# Designing a nanobody against a plant S-protein homolog

The target is an S-protein homolog from the plant order Brassicales, possibly a single domain of the full protein.

Target sequence: SILLLRRFNVEISNGLEGNKILQVTCSEKGVSTGVQFLDFNSSFLVKFRIYPKTLIWCNLWKGPNCVHHVKFNAFVGNEKFIHDVCGSRKPDVCFWQAREDGVYVRNNPTGAFKFMYKWDIN

Starting nanobody: QVKLEESGGGLVQAGGSLRLSCAASGSTSNLWDMGWFRQAPGKEREFVADIIWDNGRTYYADSVKGRFTIYRDNYKNTVYLQMNSLKPEDTAVYYCNAEIDDSTDPYWGQGTQVTVSS

Co-folded model of the target and the binder:
Amino acid sequence: SILLLRRFNVEISNGLEGNKILQVTCSEKGVSTGVQFLDFNSSFLVKFRIYPKTLIWCNLWKGPNCVHHVKFNAFVGNEKFIHDVCGSRKPDVCFWQAREDGVYVRNNPTGAFKFMYKWDIN
Amino acid sequence: QVKLEESGGGLVQAGGSLRLSCAASGSTSNLWDMGWFRQAPGKEREFVADIIWDNGRTYYADSVKGRFTIYRDNYKNTVYLQMNSLKPEDTAVYYCNAEIDDSTDPYWGQGTQVTVSS
């Protein structure tokens, strides 16, 4: 099906324990959101439209001196990514949550979270 | 209701430049994006450029990348399209387009003619 020009979102949520701050930066085609600092249970939304070769990648940091880090593709502009990672087009969001053991993505139809990436040491 | 008014079209020689403007008025507090489409005689309306209103992300059709630049002035609720290195194939009616947060039904301007002579 045709995804072009459809509105979509990447959302990054801080699910860390103990009121820890999550640092987030997301980028597309070299254009960065800048550094976002997320308090406990808050989230950050990146609005975009889907085009051929759409790719949004995000960097997340946690812990003292940002010692824990992960970089990942938060959205890739094709139906396979949407179905395999986000679960579905509705709601219009690919929802990611940082937790103590790694980064999870929500399956939109079921609401279930899937472990995707483990934190690395900087 | 959002009303869109384009200006800046005209006749220009190939290799020349034009700047299009589109001012949004009415209920503009919830603009999601503004952009440009164009339609040449006998062809379907095609996407040209788009800018997301709150974060400034831009998108371009391959045929205009590197030649056209879209930018916005949030205070004036106005979007601009700087068109450089114009070619005869850029000849078309250019339509301003906008969407708001709560709807994907677009608003359209009446269009402005751009004619590029060789």

Numbering runs sequentially along each chain, without an antibody scheme. The site spans the target's strand residues Arg7, Lys47, Phe48 and Arg49 and its loop residues Glu28 and Tyr51. All structures and binding outcomes here are computed predictions, not laboratory measurements.

Each candidate is built from, and compared with, the baseline: the best design so far.

## D33H

What happens when histidine replaces the binder's CDR1 Asp33?

Prediction: Binding is essentially unchanged, and the baseline stays. The salt bridge to the target's Arg49 becomes a hydrogen bond plus packing, which apparently compensates for the lost charge.

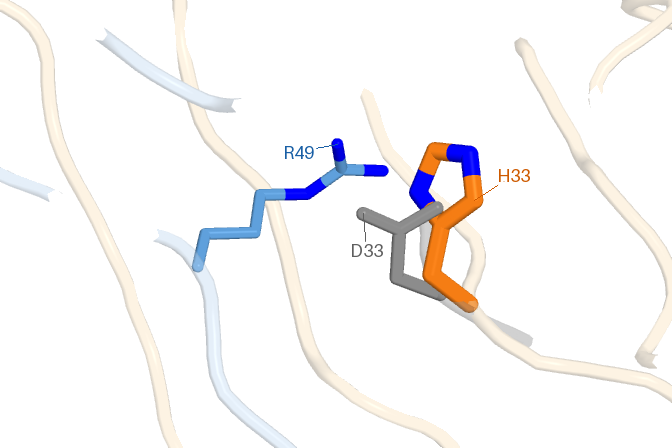
D33H beside target Arg49, with the old side chain gray, the new one orange and target residues blue. Here and below, any dashes link polar atoms that lie close in one sampled model; some don't hold up in repeat predictions, and the text doesn't count them.

## D54W and T58W

How do two tryptophans fare in CDR2?

Prediction: The candidate is about as likely to bind, by the model, and is not kept. Binder position 54 trades its salt bridge to the target's Lys47 for a hydrogen bond to that residue's backbone and added packing on Val46. Position 58 has no steady contact before or after.

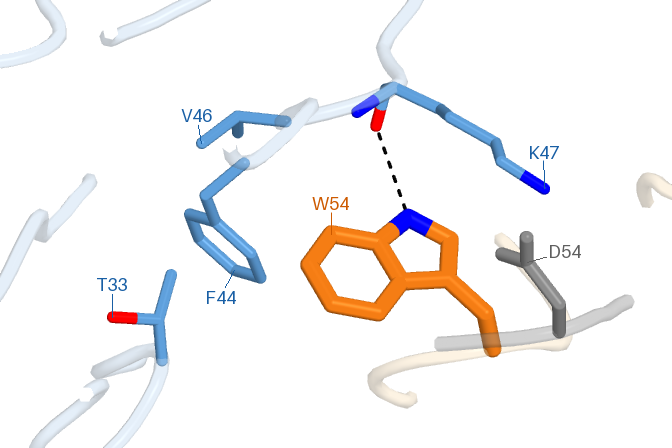
D54W with target Thr33, Val46 and Lys47.

## D54W and E99R

What if Trp54 comes with an arginine in CDR3?

Prediction: This is a far poorer predicted binder, with no reliable placement on the target. The binder's Glu99 forms salt bridges with the target's Arg7 and Arg49, so arginine here probably meets repulsion. Because the previous candidate tolerates Trp54, E99R is the likelier cause.

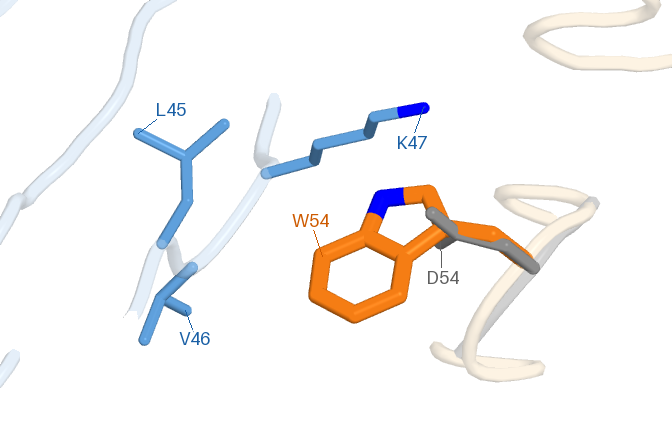
D54W overlaid on the baseline pose, near target Val46 and Lys47.

## N55D

What does a negative charge do at CDR2 position 55?

Prediction: The substitution is expected to help, and it becomes the baseline. Position 55 loses its hydrogen bond to the backbone of the target's Lys47, and the pose shifts. The binder's Trp32 gains contact with the target's Asn9, while Trp32 and Glu99 both let go of Arg49. Any benefit may come from this rearrangement, since Asp55 makes no steady contact.

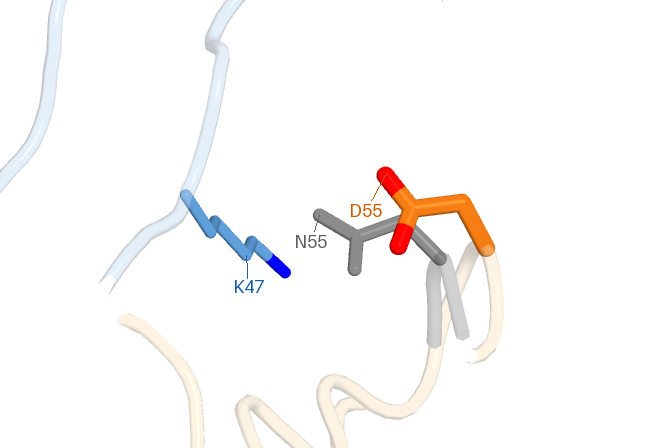
N55D near target Lys47.

## Y59K

How does lysine compare with CDR2 Tyr59?

Prediction: It is predicted to destabilize the complex severely, leaving the pose uncertain. The binder's tyrosine hydrogen-bonds to the target's Glu28 and packs against Phe48, Arg49 and Tyr51. Lysine could in principle pair with Glu28, but probably cannot replace the ring's broad surface.

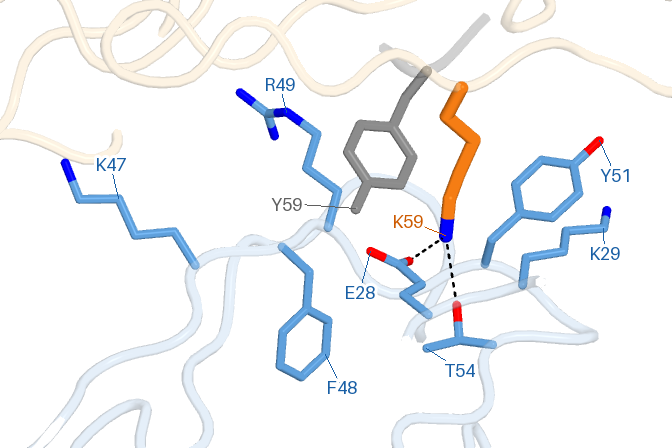
Y59K among target Glu28, Phe48, Arg49 and Tyr51.

## T58K and E99Q

What follows from adding a lysine to CDR2 and neutralizing Glu99 in CDR3?

Prediction: The result is a better predicted binder, and both substitutions enter the baseline. Binder position 58 goes from grazing the target's Lys29 to making a backbone hydrogen bond with it. Gln99 gives up the salt bridge to the target's Arg7 but still packs there. Neither change can be credited separately.

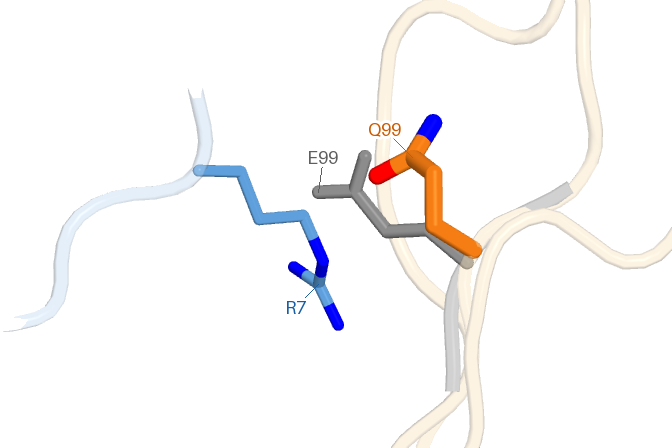
E99Q beside target Arg7.

## R57F

What if an aromatic ring replaces Arg57 in CDR2?

Prediction: The candidate is much less likely to bind, by the model, and has no convincing pose. The binder's arginine forms a salt bridge with the target's Glu28, packs on Val31 and hydrogen-bonds to the Lys47 backbone. Phenylalanine cannot supply those polar contacts, which this particular baseline seems to need.

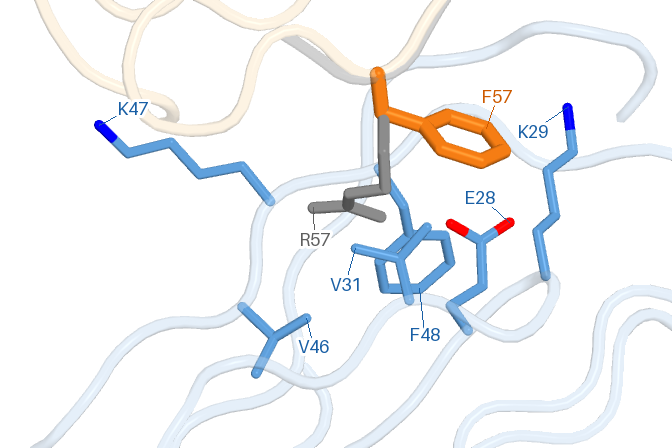
R57F overlaid on the baseline pose, near target Glu28, Val31 and Lys47.

## D101G and P106A

What is the effect of trimming two CDR3 side chains?

Prediction: The pair is expected to be neutral and is not carried forward. Gly101 loses the binder's salt bridge to the target's Lys47, while position 106 still only brushes Arg7. That bridge appears dispensable here.

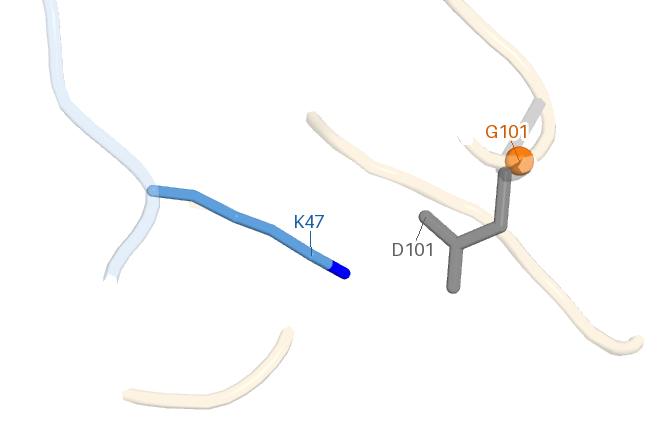
D101G near target Lys47.

## W32R and R57I

How does the binder respond to arginine in CDR1 and isoleucine in CDR2?

Prediction: Together they are expected to hurt badly, and no dependable pose emerges. The binder's Trp32 packs against the target's Arg7, Asn9, Lys47 and Phe48, so arginine would put a positive charge between basic residues. Ile57 also removes the Glu28 salt bridge. Either could be responsible.

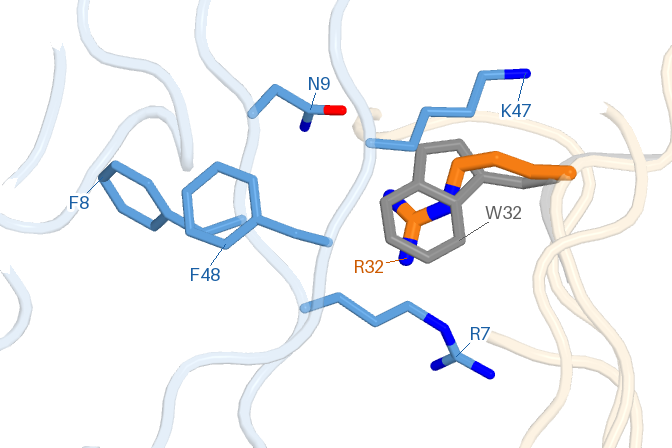
W32R overlaid on the baseline pose, near target Arg7, Asn9, Lys47 and Phe48.

## D54F and Y59V

What if CDR2 gains a ring at position 54 and loses one at 59?

Prediction: This makes a much poorer predicted binder, which the model cannot place confidently. Phe54 cannot form the salt bridge to the target's Lys47, and valine lacks tyrosine's hydroxyl and reach. The earlier tolerance of Trp54 points toward Y59V, without proving it.

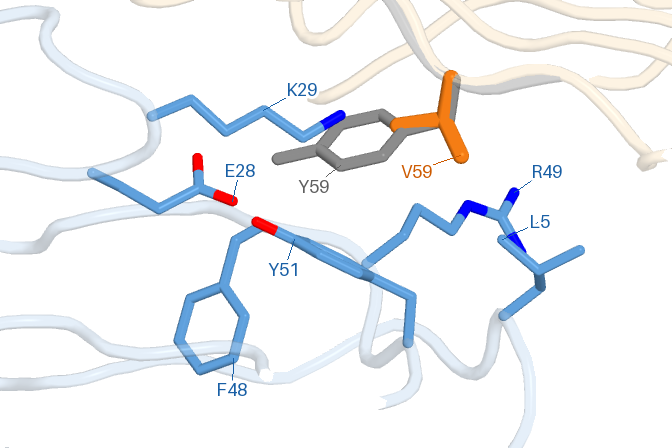
Y59V overlaid on the baseline pose, near target Glu28, Phe48, Arg49 and Tyr51.

## R57Q

How does polar, uncharged glutamine fare at CDR2 position 57?

Prediction: The complex is predicted to be greatly destabilized, with no clear pose. Glutamine can donate hydrogen bonds but is shorter than arginine and cannot form a salt bridge with the target's Glu28. Polarity alone seems insufficient in this baseline.

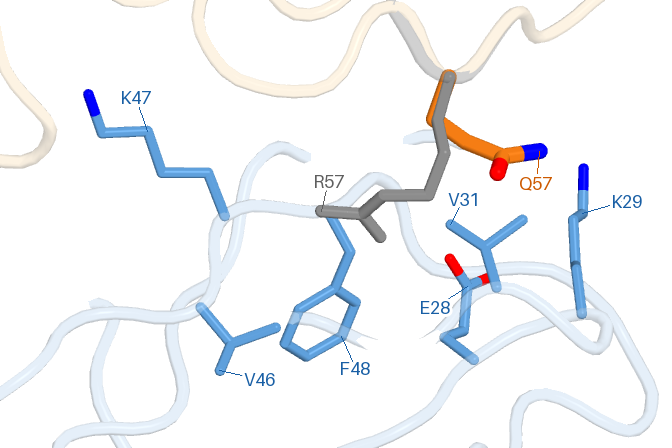
R57Q overlaid on the baseline pose, near target Glu28, Val31 and Lys47.

## L31A and N97D

What comes of shortening CDR1 Leu31 and making CDR3 Asn97 acidic?

Prediction: Binding becomes far less likely, by the model, and the pose is unresolved. The binder's Leu31 only skims the target's Lys47, while Asn97 hydrogen-bonds to Arg7. Aspartate would seem to suit an arginine partner, so the contacts do not explain this result.

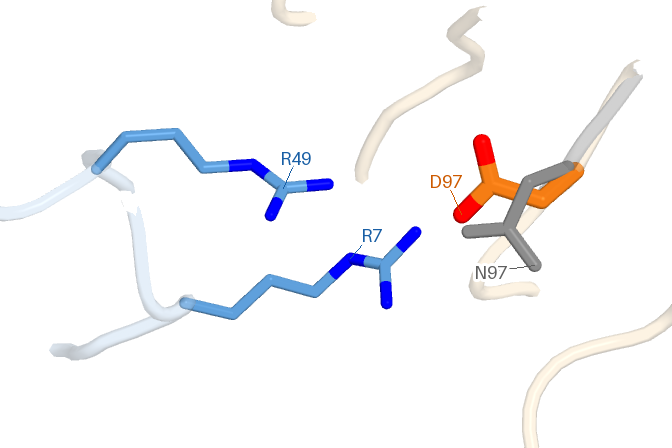
N97D overlaid on the baseline pose, near target Arg7 and Arg49.

## L31D and W32E

How do two acidic residues perform in CDR1?

Prediction: They are expected to hurt greatly, leaving no trustworthy pose. Although their charges complement the target's Arg7 and Lys47, glutamate cannot reproduce the broad packing of the binder's Trp32. That loss is a plausible cause, though L31D may contribute.

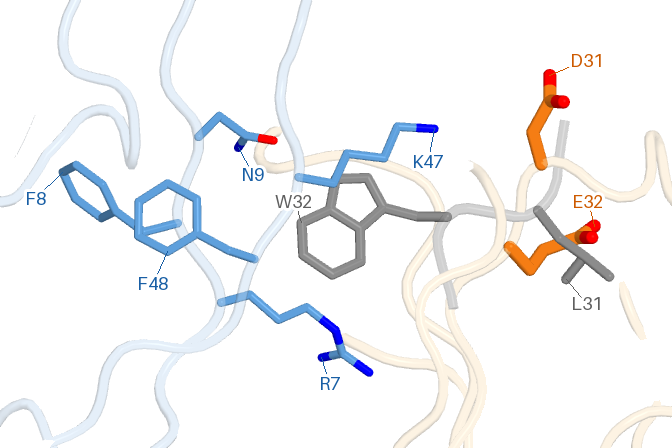
W32E and L31D overlaid on the baseline pose, near target Arg7, Asn9, Lys47 and Phe48.

## D101E

What does lengthening the acidic side chain at CDR3 position 101 do?

Prediction: The candidate is a poorer predicted binder and is set aside. Glu101 keeps the salt bridge to the target's Lys47 and adds packing against it, so the contacts offer no clear reason for the decline.

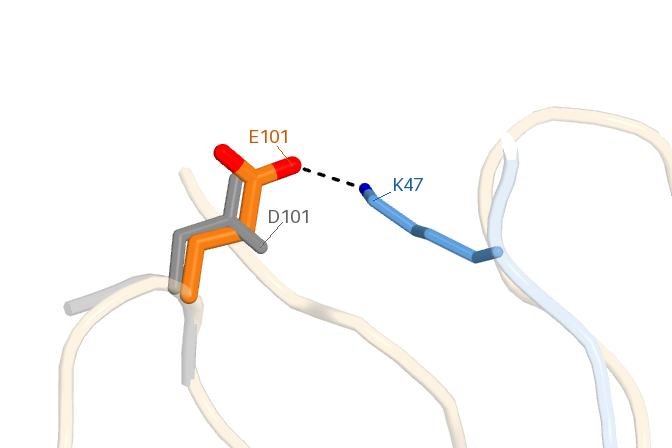
D101E beside target Lys47.

## D101T

What about threonine at the same position?

Prediction: Binding is expected to stay level, and the baseline stands. A hydrogen bond to the target's Lys47 replaces the salt bridge, again suggesting that this binder position needs no charge.

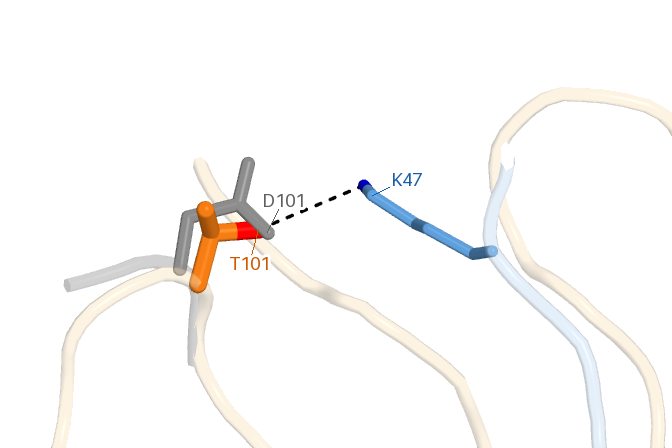
D101T beside target Lys47.

## D55N

What happens if CDR2 position 55 returns to asparagine?

Prediction: The reversal is predicted to stabilize the complex and becomes the baseline. Asn55 regains its hydrogen bond to the backbone of the target's Lys47, while the binder's Arg57 releases that backbone and Val31. The opposite substitution is favored earlier, before Lys58 and Gln99 arrive, so the preference here appears to depend on the surrounding sequence.

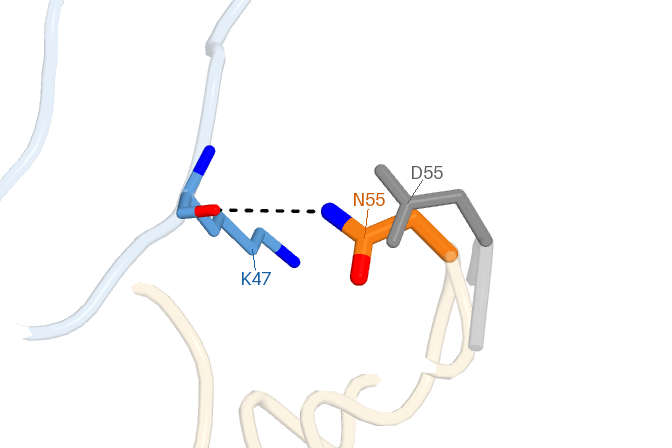
D55N beside target Lys47.

## Y59R and D101N

How does arginine in CDR2 combine with asparagine in CDR3?

Prediction: The candidate is far less likely to bind, by the model, with no settled pose. The binder's Tyr59 packs on the target's Leu5, Phe48, Arg49 and Tyr51 in this baseline. Since position 101 has tolerated losing its charge toward Lys47, removing the tyrosine is the more probable cause.

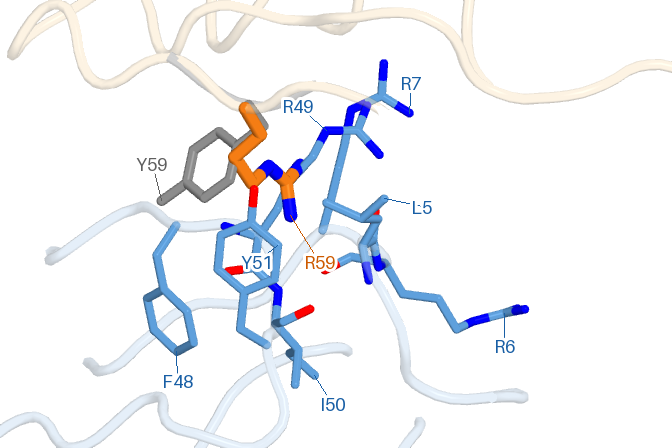
Y59R overlaid on the baseline pose, near target Leu5, Phe48, Arg49 and Tyr51.

## R57F and I100K

What if phenylalanine at CDR2 position 57 comes with lysine in CDR3?

Prediction: The pair gives a better predicted binder and becomes the baseline. The pose shifts, and Phe57 exchanges arginine's salt bridge for packing across the target's Ser27, Glu28, Val31, Thr33, Val46 and Phe48. Binder position 100, previously without steady contact, makes a backbone hydrogen bond to Arg7. Trp32 moves off the target's Asn9 and back onto Arg49.

Why does the earlier R57F candidate fare so differently? It has Asp55 and Ile100, so Asn55, Lys100 or both may let the ring settle onto this partly hydrophobic patch.

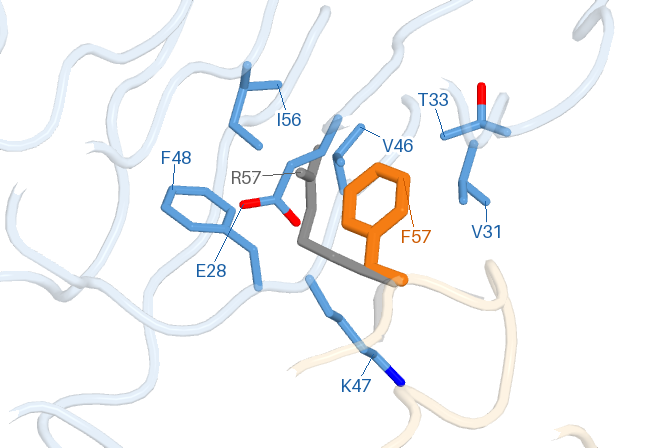
R57F with the old binder overlaid on the new pose, near target Glu28, Val31, Thr33, Val46 and Phe48.

## What this target wants from a binder

The best design overall carries R57F, T58K, E99Q and I100K. It is a far better predicted binder than the starting nanobody, with a confidently modelled interface.

Final sequence: QVKLEESGGGLVQAGGSLRLSCAASGSTSNLWDMGWFRQAPGKEREFVADIIWDNGFKYYADSVKGRFTIYRDNYKNTVYLQMNSLKPEDTAVYYCNAQKDDSTDPYWGQGTQVTVSS

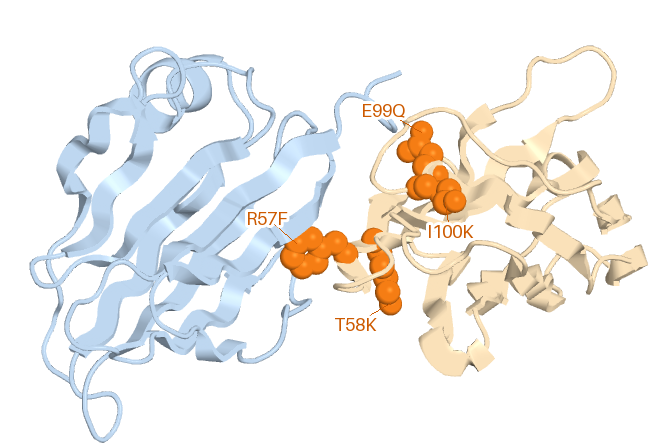
The final complex, with the target pale blue, the binder pale orange and side chains that differ from the start as orange spheres.

The predictions favor aromatic side chains at the heart of the interface. The binder's Trp32 covers the target's Arg7, Lys47, Phe48 and Arg49, while Tyr59 packs on Arg49 and Tyr51 and hydrogen-bonds to Glu28. At position 57, phenylalanine is favored alongside Asn55 and Lys100, whereas the Asp55 baseline favors arginine.

Polar contacts surround these rings. The binder's Asp33 and Asp50 pair with the target's Arg49, and Asp54 and Asp101 with Lys47, although positions 33, 54 and 101 each tolerate an uncharged residue in some candidate. Neutral Gln99 hydrogen-bonds to Arg49. Backbone hydrogen bonds link Asn55 to Lys47, Lys58 to Lys29, and CDR3 to Arg7.

The predictions argue against replacing Trp32 or Tyr59 and against glutamate at 101. Less certainly, since they appear only in pairs, they also disfavor arginine at 99, aspartate at 97 and changes to Leu31. On this basic surface, they favor preserving aromatic packing over simply adding opposite charges.